The starting design was an 82-residue minibinder modelled against a LysM domain-containing protein from Gualtarvirus. It sat with its first and third helices against one face of the target, while a short strand near its C-terminus paired with a target strand.

Target sequence: MKILLTDVILNTTIMVESNFIISAMSTDSGTAIRYHTGDDNSATTVVAEPIHYITNACNHEFRVYYVKPGDTLSEIAQVLGVSMSHLIKSNPNIVNPDRIYPMQVLKY

Starting design: SPERYADYSPEERARVLSWFADNLLFIGIFVGPEVEREVRRRLEQYARGELSFDEVVDALWDYFERLLREHPNYVLIRPLPR

Backbone model:
């Protein structure tokens, strides 16, 4: 869904698709957001709205896990308390369950 | 063994390192220039052959994990594309 934010760098109202917001960080100047601009490109700006306004608007219902060096998908499933099927289904970008990468982000 | 990733292609190695850089450099915009300097230092050590791929991955992960603990104001909302 599209949300209206107050961009403090540009001092203007911007419209951002909430599904494109990747990450956010509270700062002394507002909430920094990183978001997709298309293809493999991303951009960063700072908005006046607090971080929980951003996360609520993004429907932050997913939990995320950063794959650490040496992790396997089966070990991650065990640690998170979910089935392998659930983990694979939640991450359709995994082509080979035996080939996951450090710093890869998993939904669960 | 330090060669957990011996069968990774150059493209897979670059993808992993770009994911580290992307996440760390975003945090660094607001934490300070020392984050970019540390990422650059580690990637240069790898490029010069001073660190193996295993070693640079472990070093960047340890740093990332420390930054996440020190900066609970950071939130990942969605997986990176692809």
């Amino acid at each position: 869904m599209k949300i209206l934010l107050t961009d403090v760098i540009l001092n203007t109202t911007i419209m951002v698709e909430s599904n494109f917001i990747i990450s956010a960080m509270s700062t002394d100047s507002g909430t920094a957001i990183r978001y997709h601009t298309g293809d493999d490109n991303s951009a960063t700006t700072v908005v006046a709205e607090p971080i929980h306004y951003i996360t609520n608007a993004c429907n932050h219902e997913f939990r995320v896990y950063y794959v650490k060096p040496g992790d396997t998908l089966s070990e991650i499933a065990q640690v998170l308390g979910v089935s392998m099927s659930h983990l694979i289904k939640s991450n359709p970008n995994i082509v080979n369950p035996d080939r996951i990468y450090p710093m890869q982000v998993l939904k669960y | 063994s330090p060669e957990r990733y011996a069968d990774y292609s150059p493209e897979e190695r670059a993808r992993v390192l770009s994911w580290f850089a992307d996440n760390l450099l975003f945090i660094g915009i607001f934490v300070g220039p020392e984050v970019e300097r540390e990422v650059r230092r580690r990637l240069e050590q790898y490029a010069r052959g001073e660190l193996s791929f295993d070693e640079v991955v472990d070093a960047l992960w340890d740093y990332f994990e420390r930054l996440l603990r020190e900066h609970p104001n950071y939130v990942l909302i969605r997986p990176l594309p692809r």

The binder's V16, W19, F20, W61 and F64 gathered around the target's Y66 and its Y101–M103 stretch. Farther along the first helix, F26 and F30 covered the target surface around A32 and T44, and V75, I77 and R78 made backbone hydrogen bonds with the target's A24 and I22. All structures and binding effects here come from computation, not from measurement. Each variant was compared with the parent sequence, meaning the best design up to that point.

V75Y came out equivalent to the parent sequence in predicted binding. In the binder's strand, valine had paired with the backbone of target A24 and rested against I51, whereas tyrosine held no consistent contact. The contacts do not explain why that loss cost so little. Valine stayed.

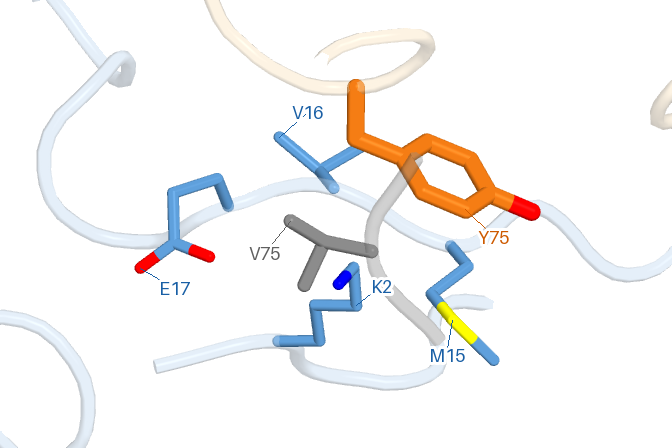
V75Y near target K2, M15, V16 and E17, with the old binder overlaid on the new pose, the old side chain gray, the new one orange and target residues blue. Each close-up shows one of several predicted models, with close polar atoms joined by dashes; the discussion ignores those that don't recur across predictions.

Predicted binding was impaired under V16T. This first-helix valine had nestled against target Y101 and P102, and with threonine the complex could not be modelled reliably. The two side chains are similar in size, so the likely problem was a hydroxyl in a spot suited to hydrocarbon.

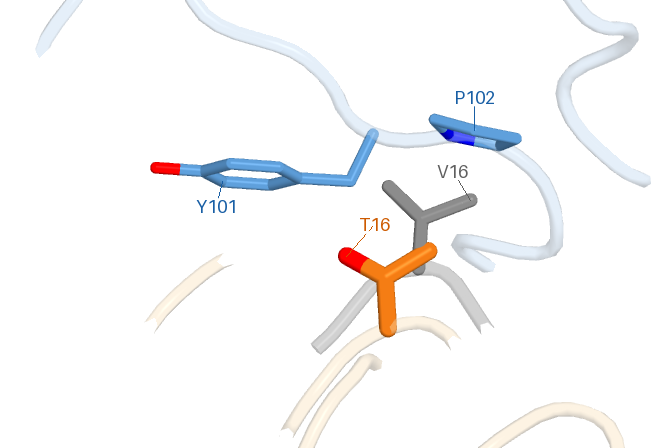
V16T beside target Y101 and P102.

Benchmarked against the parent sequence, L80P ranked higher for predicted binding. Leucine in the binder's tail had only grazed target I22 and R34, but proline settled against I22 and V105. Binder Y74 also gained a hydrogen bond to target Y66, although R78 lost one to the backbone of target C58. Proline's ring may have steadied the tail against a hydrophobic patch. The edit was carried forward.

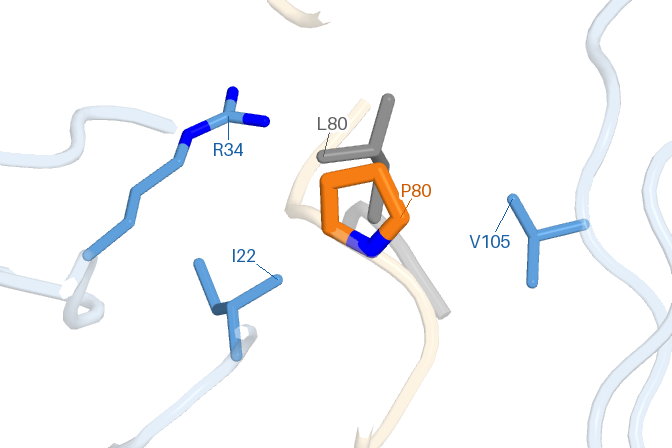
L80P with target I22, R34 and V105.

P80I was predicted to leave the binder holding the target less tightly. Isoleucine did not maintain proline's contacts with target I22 and V105, and binder R78 lost its hydrogen bonds to the target backbone at S18 and I21. With both leucine and isoleucine behind proline, backbone restraint seemed to matter more here than greasiness.

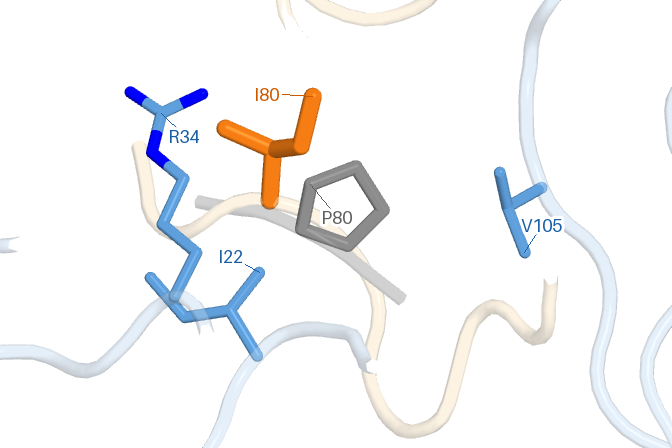
P80I with target I22, R34 and V105.

All told, the N23L variant bound far more weakly in the model. Asparagine in the first helix had hydrogen-bonded to target Y66 and touched both Y66 and M103. Leucine kept only the M103 contact, and binder Y74 lost its own bond to Y66. This site apparently called for a polar side chain despite its hydrophobic surroundings.

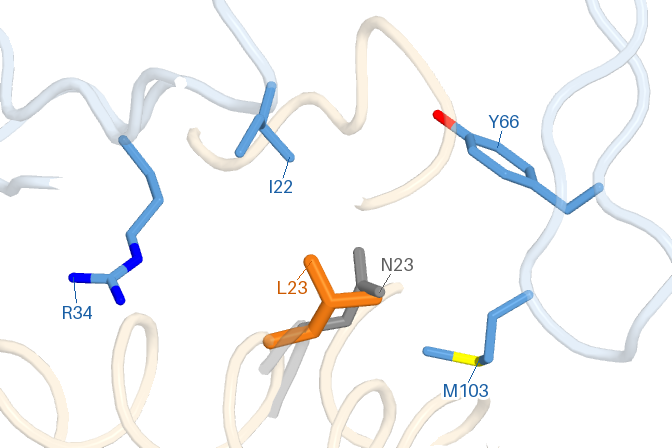
N23L among target I22, R34, Y66 and M103.

Following R4Y, the binder was expected to bind much less tightly. Arginine in the N-terminal loop had merely brushed target P69 and G70, while tyrosine lay against G70 and hydrogen-bonded to the backbone of D71. Elsewhere, binder N23 and Y74 lost their hydrogen bonds to target Y66, although L76 gained one. The new contact at the edge may have come at the price of a poorer fit in the center.

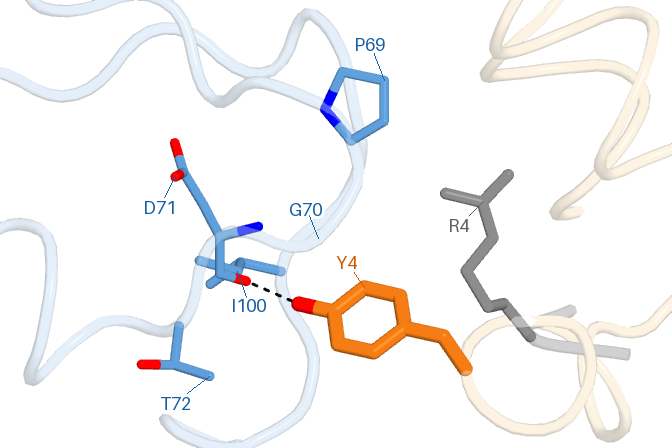
R4Y near target P69, G70, D71, T72 and I100.

For F64Q, the computed result was far worse than for the parent sequence. The third-helix phenylalanine had covered target Y66 and M103, and glutamine reached only M103. The hydrogen bonds from binder N23 and Y74 to Y66 disappeared too. A flexible amide was probably a poor substitute for a broad ring that helped organize this cluster.

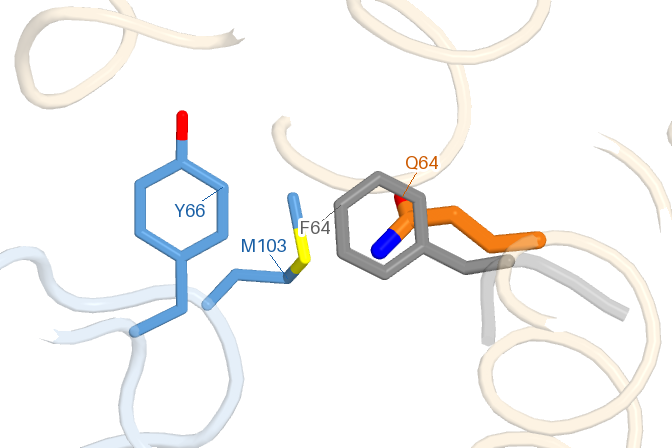
F64Q beside target Y66 and M103.

Modelled binding was severely impaired under W61E. Tryptophan, also in the third helix, had spanned target Y66, V67, K68, P69 and M103, and the glutamate variant yielded no trustworthy placement on the target. Replacing a large aromatic surface with a charge that is costly to bury plausibly removed an anchor.

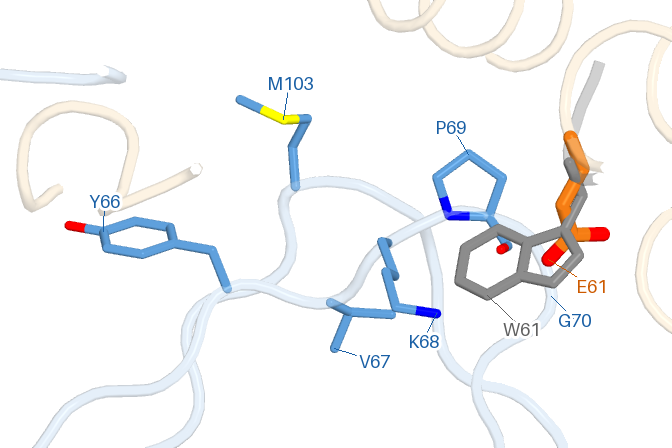
W61E with target Y66 through G70 and M103.

Set against the parent sequence, F26D ranked far higher for predicted binding. Phenylalanine in the first helix had lain across target A32, I33, R34 and T44. Aspartate instead formed a salt bridge with R34 and a hydrogen bond with S23, suggesting that these polar groups were better served by a carboxylate than by a ring.

The binder's neighboring residues adjusted as well. F30 reached target S23, I29 met R34, and N23 traded its hydrogen bond to Y66 for one to the backbone of M103, so that bond to Y66 was evidently dispensable. This variant became the parent sequence.

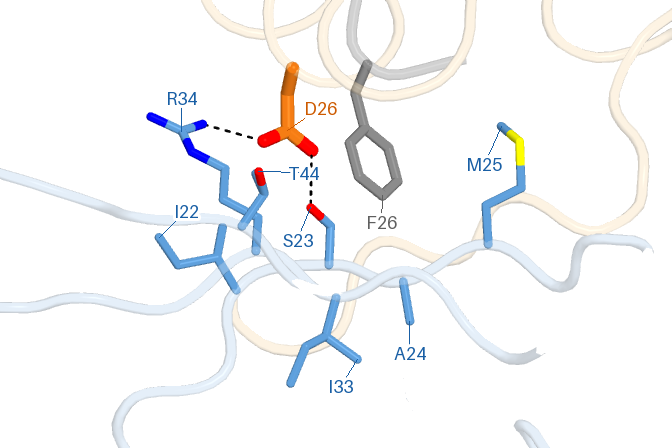
F26D among target S23, M25, I33, R34 and T44.

In the prediction, F30Y left the binder holding on about as tightly as before. Both rings lay over target S23, A24, M25, A32 and I33 from the first helix. Tyrosine added hydrogen bonds to S23 and the R34 backbone, while binder R15 lost one to target Y101. The new bonds may only have repaid the cost of taking a hydroxyl out of water, and phenylalanine was retained.

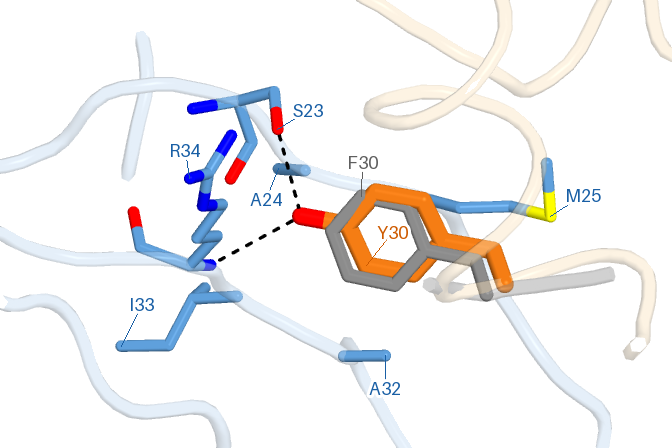
F30Y over target S23, A24, M25, A32, I33 and R34.

Overall, the Y74L variant was predicted to bind much more weakly. Tyrosine in the binder's strand had touched target S23 and M25, and leucine kept only M25. Binder H71 came away from M25, and N23 switched its hydrogen bond from the target's M103 backbone back to Y66. The larger ring probably helped seat this region, and new hydrogen bonds from the N-terminal loop did not compensate.

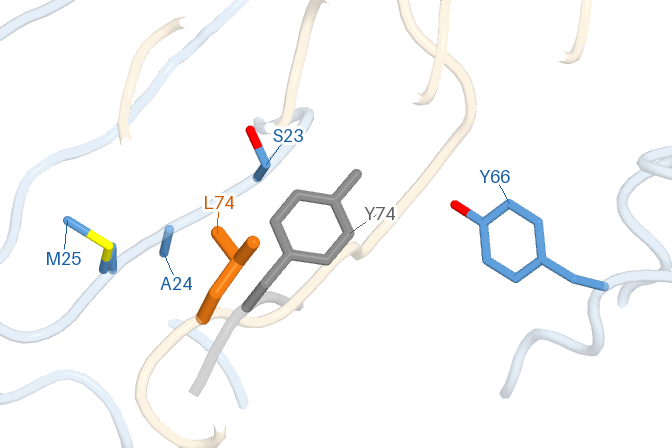
Y74L with target S23, A24, M25 and Y66.

After D26K, the binder was expected to bind far less tightly. The salt bridge to target R34 and the hydrogen bond to S23 both vanished, leaving lysine only glancing contact with I22 and R34. A positive charge beside arginine is likely to be repelled. Aspartate had now outranked both an aromatic and a basic residue here, which pointed to charge pairing.

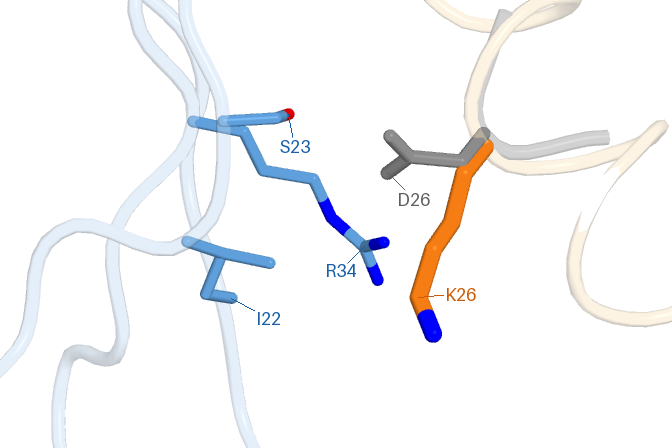
D26K near target I22, S23 and R34.

L76K gave worse computed binding than the parent sequence. From the binder's strand, leucine had fitted against target V64, Y66 and V105, whereas lysine touched only Y66. Its charged tip presumably suited the two valines less well than a branched hydrocarbon did.

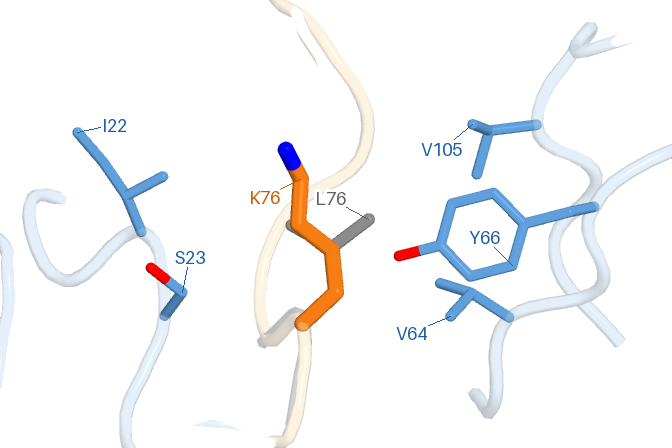
L76K with target V64, Y66 and V105.

Predicted binding was essentially preserved under N73D. Asparagine in the loop before the binder's strand had leaned against target M25, and the similarly shaped aspartate touched both M25 and S26. With no charged partner among those contacts, the added charge seemed to matter little. The edit was not kept.

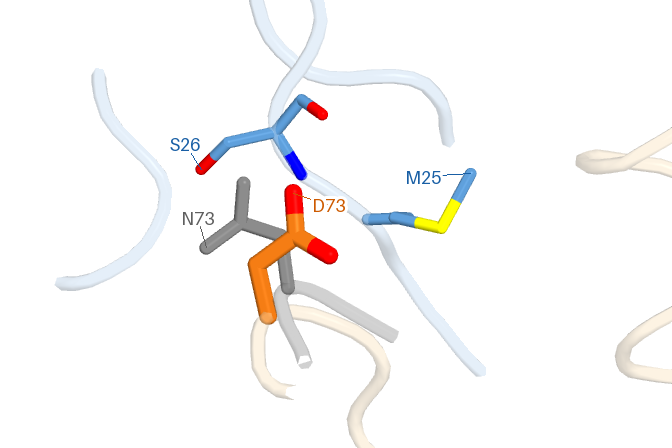
N73D beside target M25 and S26.

Compared with the parent sequence, L68A ranked about equally for predicted binding. The third-helix leucine had only skimmed target Y66, and alanine made no lasting contact. Binder L76 moved off target V64 and Y66, while it and I77 picked up H60. Position 68 appeared peripheral, and leucine remained.

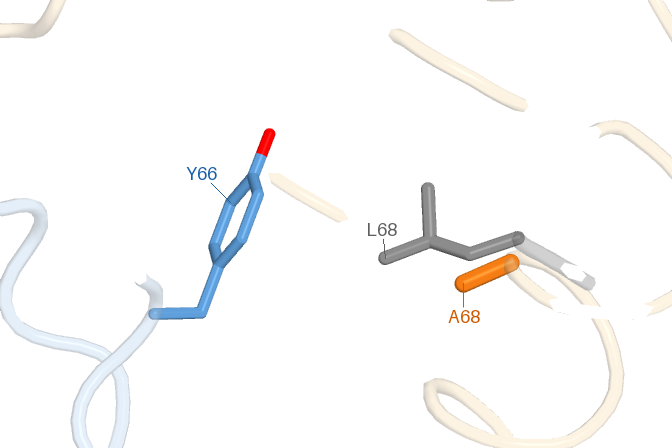
L68A near target Y66.

I29A was predicted to make the binder hold the target more tightly. Isoleucine in the first helix had pressed against target R34, while alanine made only faint contact with R34 and T44, and binder L76 lost touch with target V64. The contacts alone do not account for the gain. Alanine favors helices and may have left R34 more room beside binder D26. This edit joined the parent sequence.

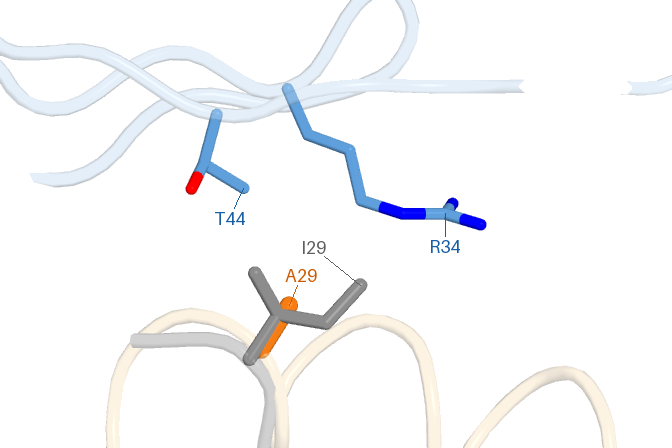
I29A with target R34 and T44.

On balance, the R78Q variant bound no differently in the model. Glutamine, just past the binder's strand, lost arginine's hydrogen bond to the backbone of target N19 but touched N19, I21 and I22. The main-chain hydrogen bond with I22 survived, and it may have mattered more than the side chain. Arginine stayed.

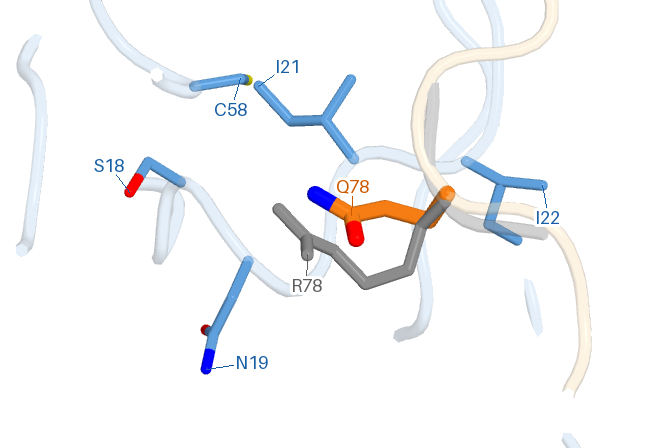
R78Q among target S18, N19, I21, I22 and C58.

With D58N, the binder was expected to bind about as tightly as the parent sequence. Aspartate and asparagine alike sat at the fringe of target P69 from the third helix, and no other contacts changed. There was apparently little for the charge to do, and the edit was left out.

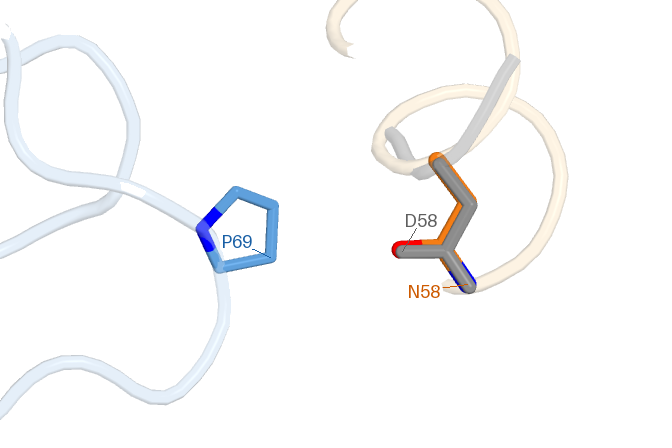
D58N near target P69.

E12K came out level with the parent sequence in computed binding. Glutamate in the first helix had formed a salt bridge with target R99 and a hydrogen bond with Y101, while lysine simply lay against Y101. Binder D7 and Y8 also lost contacts with R99. The tolerated charge reversal suggested that this pairing contributed little, perhaps because water competed for it. Glutamate was retained.

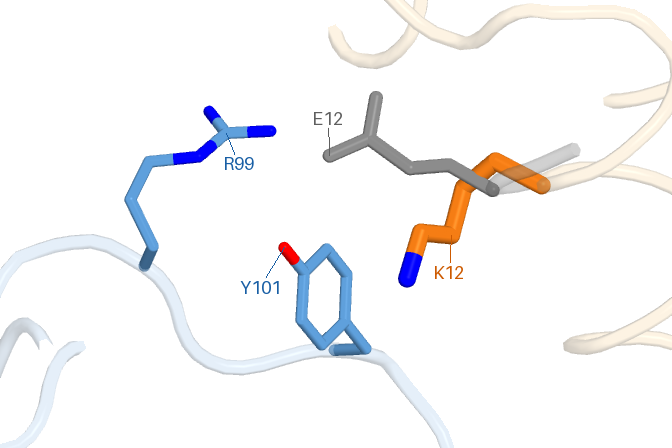
E12K with target R99 and Y101.

The best design overall carried L80P, F26D and I29A. Its predicted binding was far better than the starting design's, and its interface was modelled with confidence.

Final design: SPERYADYSPEERARVLSWFADNLLDIGAFVGPEVEREVRRRLEQYARGELSFDEVVDALWDYFERLLREHPNYVLIRPPPR

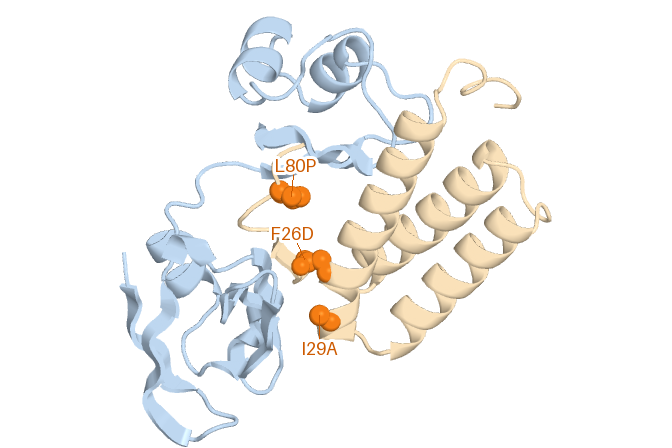
The final complex, with the target pale blue, the binder pale orange and the side chains that differ from the start shown as orange spheres.

The predictions favor a binder that covers the target's Y66 and Y101–M103 with nonpolar side chains: large aromatics at 61 and 64, valine at 16 and leucine at 76. W19 and F20 belong to the same cluster, though they were never varied. Polar or charged replacements at the tested positions fared worse, yet position 23 preferred asparagine to leucine, probably because it can hydrogen-bond to Y66 or the M103 backbone.

Around the target's S23 and R34, the predictions favor aspartate at 26, a small residue at 29, either phenylalanine or tyrosine at 30, and tyrosine at 74. Backbone pairing with the target's I22 and A24 persisted in the final design. Proline was the preferred residue at 80, although it made no steady contact in the final model, which fits a role in shaping the tail. Positions 12, 58, 68, 73, 75 and 78 tolerated the edits tried. The choices to avoid are a positive charge at 26, leucine in place of Y74, tyrosine at 4, and above all the assumption that more contacts must mean tighter predicted binding.